# Reshaping a nanobody against an Arc1-like domain

Our target was a nuclear-export cofactor Arc1-like N-terminal domain-containing protein from Pentatominae, with this sequence: MGSIRLRETDEDIADLLSMQWMEYAHIYLINITPPYRSLILTELNEALSFQSYFGGNQITAADKAVFRALRHIMEQLTFQEKEKYLHLSRWCNTMQNELENSRMIQFSRSLLY

We started from this 119-residue nanobody: QVKLEESGGGLVQAGRSLRLSCAASEHNPEIAAMGWFRQAPGKERESVAVIQFLSGITSYADSVKGRFTISRDNAKKTLYLQMNSLKPEDTAVYYCAAKYIGESEYGSWGQGTQVTVSS

A model of the two together, with the target as the first chain:
């Protein structure tokens, strides 16, 4: 009964996306340097314009890895910079609430809608 | 600011494929990402696909995942959108755009190319 399905196609895509973002965090976020900071934040923000989380529809290990590597940088941004990275800022606020139940990173009310 | 010109649009039967191209006038080291956007009549323009220049990571709208592929050829300064399994719902003007480092909005836009998918 039944054909062998390549159920792996959707799971393989999700696994690859997770691996990409975990690798991104390892390569680019661990030792972020000033010349690349704006580019990295621009890339992260753009990715989140397409989906709520780096892992897709829900929080995954990729989101946790990116958050742990990025939170220090987000704490340093001005409110104007956070407005520039709208999707990243909303995601970051969600992550700190879900993982730490904290508001250590300050966001403007316009970003929290 | 880079000049962008789309080509490859046209009328195509549902289920078929098209490949869009976006030629850039120059190399620009300040480009952080490039993408394809589309606007159907009476609708808001929406993101279709983006490729990030540093990491090479691609992102797709849910409606096109698995059917469309974004890629680029730096030597030719060209961005591509391979559109497979086209549906009438894909009918729109397709725009190429570039986002510069540190900017919140896409700063350079092409004039657009019409894609019409008949059933």

The site was mostly helical. It offered aromatic and aliphatic surface at target W21, Y24, Y28, L39 and F50, alongside polar S38 and T42, acidic E43 and E46, and basic K84. I number each chain sequentially, without an antibody numbering scheme, and every replacement was in the binder. Nothing was measured at the bench: structures and outcomes alike were computed predictions.

## I31T/V50S/F53K

We began with I31T in CDR1, plus V50S and F53K in CDR2. The starting design had no reliable placement on the target, so I can't say what the old residues touched. Honestly, the triple mutant looked like an improvement in predicted binding, and it became the incumbent, our best design so far.

Binder S50 hydrogen-bonded to target E46 and lay against E46 and F50. Binder K53 made a backbone hydrogen bond to target E43, while T31 grazed target L39. Shedding hydrophobic side chains plausibly suited this acidic patch, though no single replacement could claim the credit.

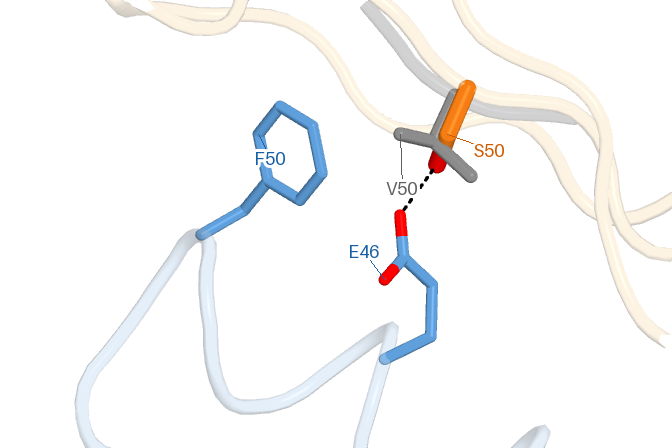
V50S is shown beside target E46 and F50, with the old side chain gray, the new one orange and target residues blue. These views use one predicted model apiece and draw its polar contacts as dashes; the text counts only contacts that most of the models share.

## G102S

In CDR3, G102S added a small side chain to a glycine whose backbone hydrogen-bonded to target T42 and K84. For this variant, the predicted strength of binding shrank sharply. The binder no longer had a dependable position. Perhaps the loop needed glycine's small size or conformational freedom to bring its backbone so close.

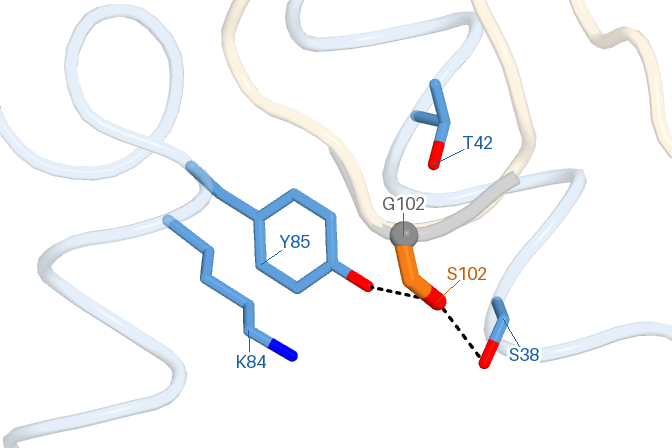
G102S is shown with target S38, T42, K84 and Y85.

## A32I/I101L/G102L

Here A32I enlarged a residue resting on target T42, I101L reshaped one lying against target S38 and L39, and G102L replaced the hydrogen-bonding glycine. For this binder, the combination was predicted to hinder binding severely. No convincing complex emerged. Losing glycine might have been enough, but this variant couldn't separate the effects.

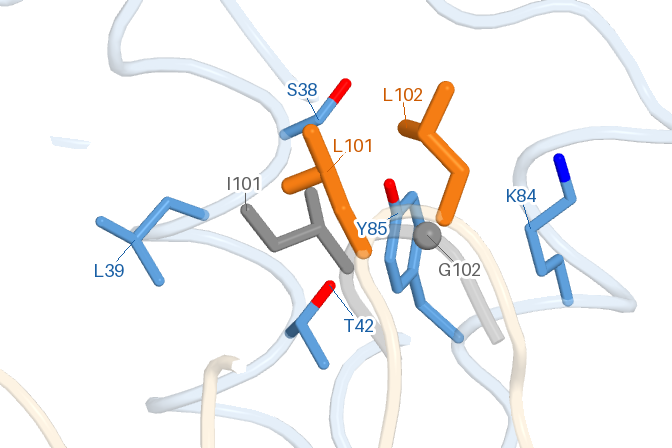
I101L and G102L are laid onto the incumbent's pose, near target S38, L39, T42 and K84.

## G102Q

G102Q put a long, polar side chain on the backbone that met target T42 and K84. Taken alone, this variant might well bind less tightly than the incumbent, the prediction said. Its placement was uncertain. Glutamine's own capacity for hydrogen bonding apparently did not make up for losing glycine.

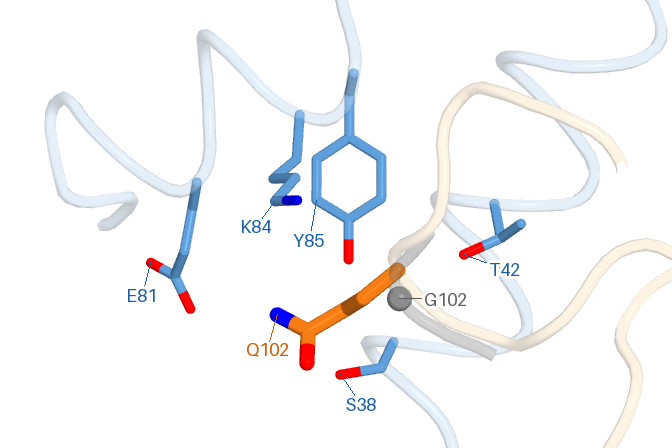
G102Q appears among target S38, T42, E81, K84 and Y85.

## T31S/I57F/G102P

T31S trimmed a residue that brushed target L39, I57F placed a ring where isoleucine met target Q20, W21 and Y24, and G102P replaced the glycine beside target T42 and K84. As modelled, the set likely disfavored complex formation, and heavily. There was no trustworthy structure to inspect. Proline restricts the backbone and lacks an amide hydrogen, which made it a suspect, though its companions may have contributed.

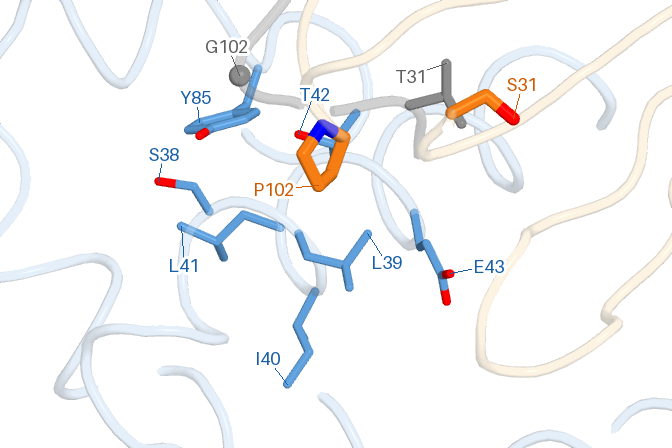
G102P and T31S are overlaid on the incumbent's pose, beside target S38 through E43 and Y85.

## S55A

Over in CDR2, S55A removed the hydroxyl from a serine that sat against target Y24. Looking at S55A, the computed binding verdict was strongly unfavorable. The binder could not be placed reliably. The old contact didn't explain so large a loss, although the hydroxyl may have helped shape the loop.

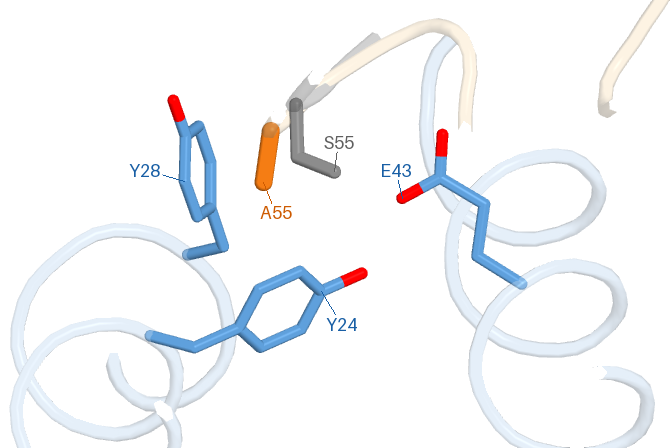
S55A is shown with target Y24, Y28 and E43.

## I101M/G102N/Y106L

This variant changed three CDR3 residues: I101, against target S38 and L39; G102, bonded to target T42 and K84; and Y106, which touched and hydrogen-bonded to target E46. Honestly, the mutant looked like a big step backward in the prediction. Its binding geometry was unresolved. Leucine could not supply tyrosine's hydrogen bond, but either of the other replacements might have mattered as much.

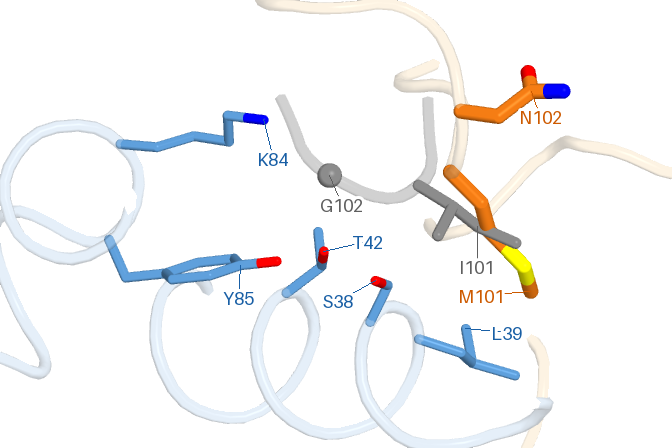
I101M and G102N are superimposed on the incumbent's pose, near target S38, L39, T42 and K84.

## S50N

S50N substituted an amide for the serine that hydrogen-bonded to target E46 and nestled against F50. For the S50N variant, computed binding strength fell steeply, and no credible arrangement remained. Asparagine can also donate hydrogen bonds, so I inferred that size and geometry mattered here beyond polarity.

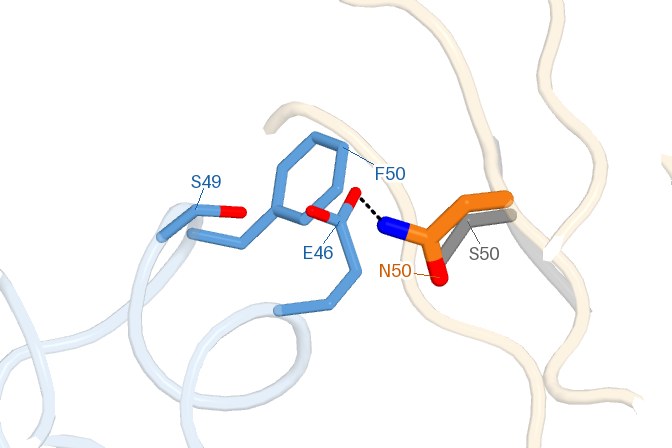
S50N appears beside target E46, S49 and F50.

## S104N

S104N made the same chemical exchange in CDR3, at a serine that only skimmed target K84. For this binder, S104N helped predicted binding, and it was carried forward in the new incumbent.

Binder N104 hydrogen-bonded to target N45, so the longer side chain probably reached a partner that serine could not. Meanwhile, binder G102 kept its backbone bond to target T42 but no longer showed the one to K84.

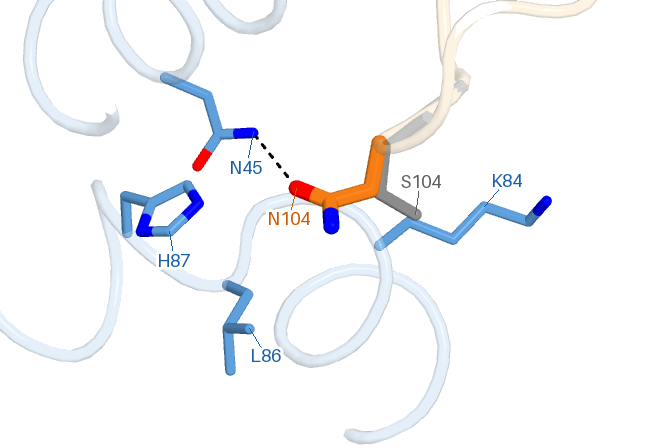
S104N is shown with target N45, K84, L86 and H87.

## Y100N/I101L/G102I

These replacements covered consecutive CDR3 residues. Y100 had lightly touched target T42, I101 had leaned on target S38 and L39, and G102 had bonded to target T42. Taken as a whole, the variant might well bind far less tightly than the incumbent, by prediction. It found no well-defined position. A branched residue in place of glycine could have distorted the loop, but the blame couldn't be assigned.

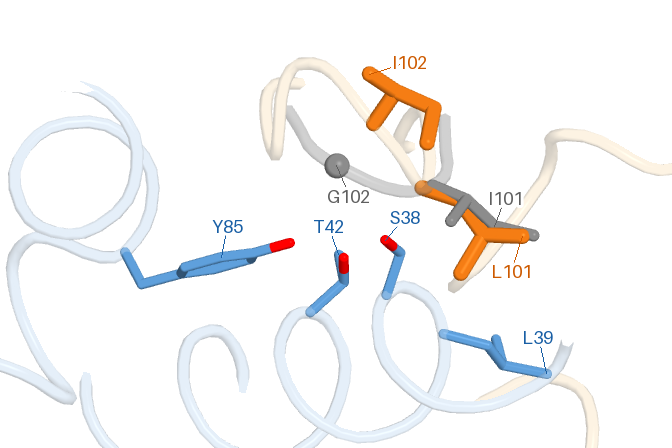
I101L and G102I are laid onto the incumbent's pose, with target S38, L39, T42 and Y85.

## Y100T

Y100T exchanged the tyrosine, with its glancing contact to target T42, for a small, branched alcohol. In the calculation, Y100T likely disfavored complex formation by a wide margin. Yet binder T100 grazed target T42 just as before, so the contacts didn't explain the loss.

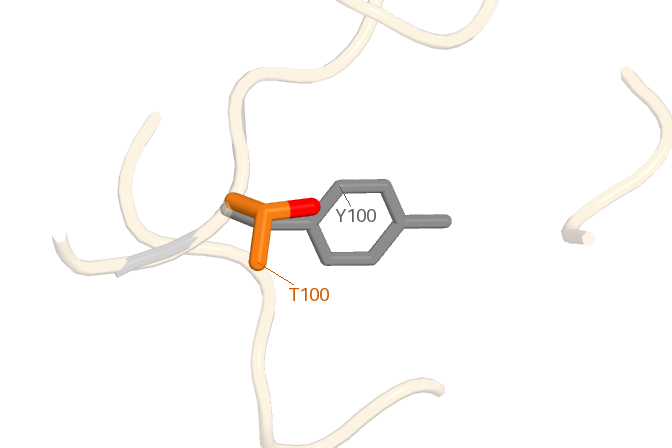
Y100T is shown with no target residue close enough to draw.

## Y100S

Y100S put an unbranched alcohol at that same position on the edge of target T42. Looking at Y100S, the predicted verdict was very unfavorable. The faint contact again survived. Since both small residues fared badly, I suspected that the tyrosine ring supported the binder's own loop structure.

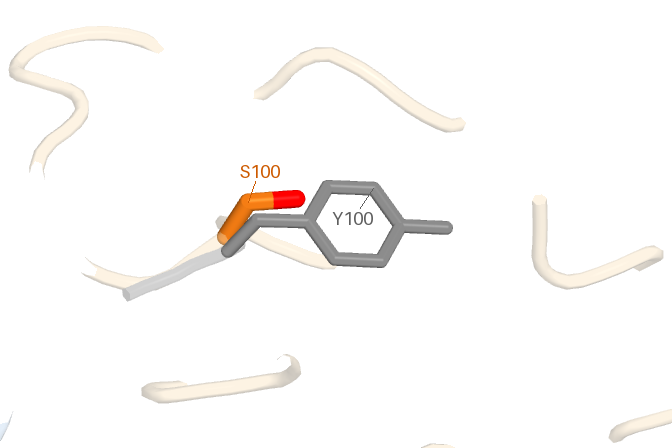
Y100S is shown without target residues, none being near enough.

## S50K

S50K brought a positive charge to the serine position that met target E46 and F50. Honestly, this mutant looked like a major setback for modelled binding. It gave no reliable complex, and thus no evidence of a salt bridge. Together with S50N, it suggested a space too tight for larger side chains, even one of complementary charge.

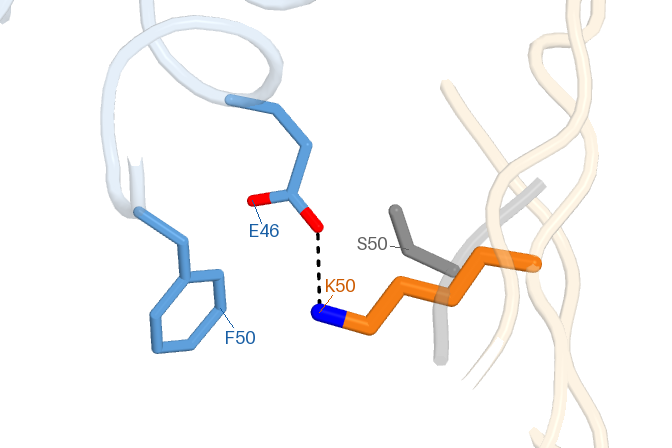
S50K appears next to target E46 and F50.

## I101L

Now I101L came by itself, moving a branch point in the side chain that rested on target S38 and L39. For this variant, expected binding strength dropped drastically. The binder's placement became uncertain. Because the two residues are isomers, shape or backbone preference seemed to count for more than hydrophobicity alone.

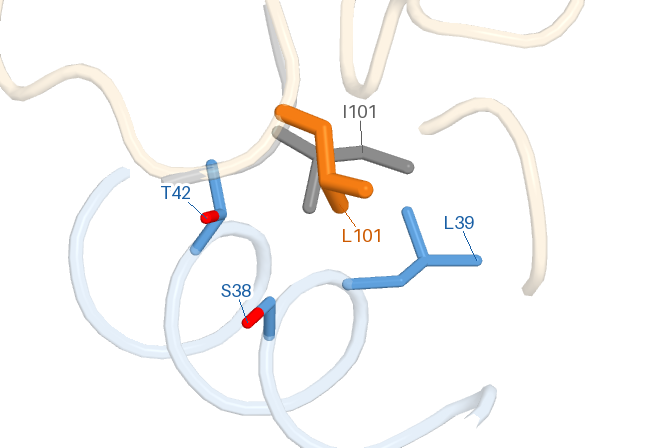
I101L is shown with target S38, L39 and T42.

## L54Y

L54Y introduced an aromatic ring in CDR2, where leucine lay against target Y28 and L39 and made backbone hydrogen bonds to Y28 and E43. For this binder, L54Y greatly hindered predicted binding. No bound arrangement could be trusted. The ring may have been too bulky to let the backbone reach its partners.

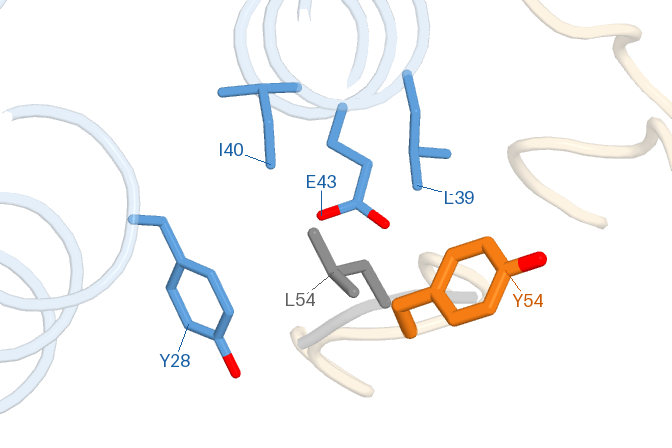
L54Y appears among target Y28, L39, I40 and E43.

## N104R

N104R replaced the amide that hydrogen-bonded to target N45 with a long, positive side chain. Taken alone, this variant might well bind much less tightly than the incumbent, according to the model. Binder R104 lay against target K84 and L86, and the bond to N45 was gone. Trading that bond for a position beside another positive charge was plausibly the cost.

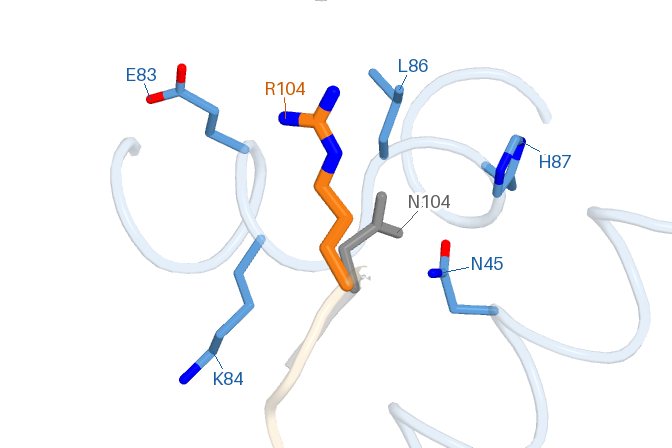
N104R is shown with target N45, E83, K84, L86 and H87.

## Q52I

Q52I put a branched hydrocarbon in CDR2, where glutamine touched target E43 and hydrogen-bonded to its backbone. As computed, Q52I likely favored complex formation, and by a lot. This variant became the incumbent.

Binder I52 gave up the hydrogen bond but kept contact with target E43 and reached W21 and Y24. Elsewhere, binder L54 gained contacts with target Y24 and E43, and binder G102 recovered its backbone bond to target K84. Covering those aromatic rings with a nonpolar side chain probably seated the whole interface better.

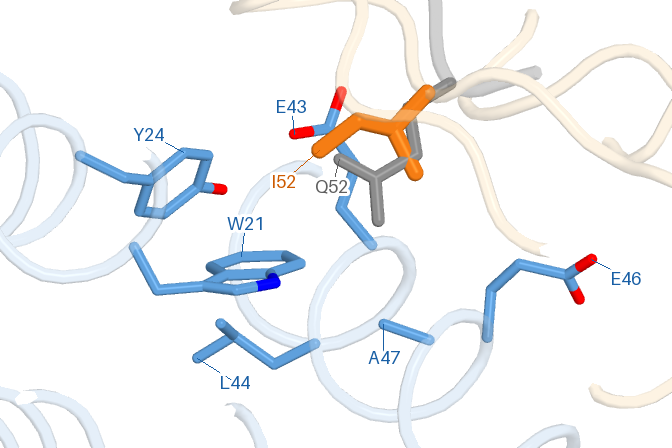
Q52I appears with target W21, Y24, E43, L44, E46 and A47.

## T31N/L54I/K99R

T31N changed the residue skimming target L39. L54I rebranched the leucine that met target Y24, Y28, L39 and E43, and K99R replaced a lysine that touched target T42 and formed a salt bridge with E46. Looking at this trio, the modelled verdict was deeply unfavorable. No dependable complex was found. L54I and K99R preserved chemical character, so altered shape may have mattered, but none of the three was tested alone.

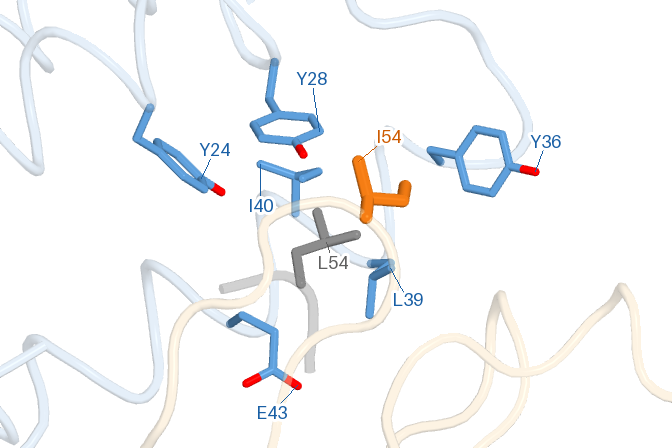
L54I is shown among target Y24, Y28, Y36, L39, I40 and E43.

## I31T/V50S/Q52I/F53K/S104N together

The best design overall carried these five replacements. It had a confidently modelled interface and was predicted to bind far better than the start. Here is its sequence: QVKLEESGGGLVQAGRSLRLSCAASEHNPETAAMGWFRQAPGKERESVASIIKLSGITSYADSVKGRFTISRDNAKKTLYLQMNSLKPEDTAVYYCAAKYIGENEYGSWGQGTQVTVSS

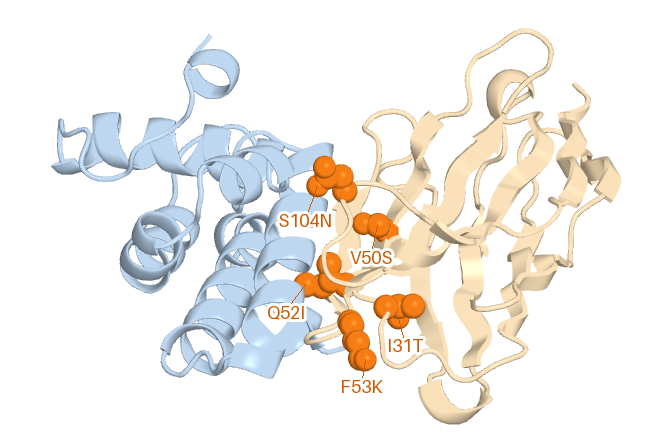
The whole final complex is shown with the target pale blue, the binder pale orange and side chains that differ from the start as orange spheres.

So what did this target want? In CDR2, the predictions favored aliphatic side chains against its aromatic surface: binder I52 and I57 on target W21 and Y24, and binder L54 on target Y24 and Y28. They also favored keeping serine at binder positions 50 and 55. Target E46 was met by polar partners, with hydrogen bonds from binder S50 and Y106 and a salt bridge from K99, although the latter two were never changed alone.

In CDR3, the predictions favored tyrosine at 100 despite its slight contact, isoleucine at 101, and glycine at 102, whose backbone met target T42 and K84. Asparagine was preferred at 104, where it first bonded to target N45 and, in the final complex, rested against K84.

They argued against larger residues at binder position 50, tyrosine at 54, alanine at 55, small alcohols at 100, leucine at 101, arginine at 104, and every side chain tried at 102. The predicted preference was for nonpolar cover over the target's rings, well-fitted polar groups around its E46, and room for the binder's backbone to come close.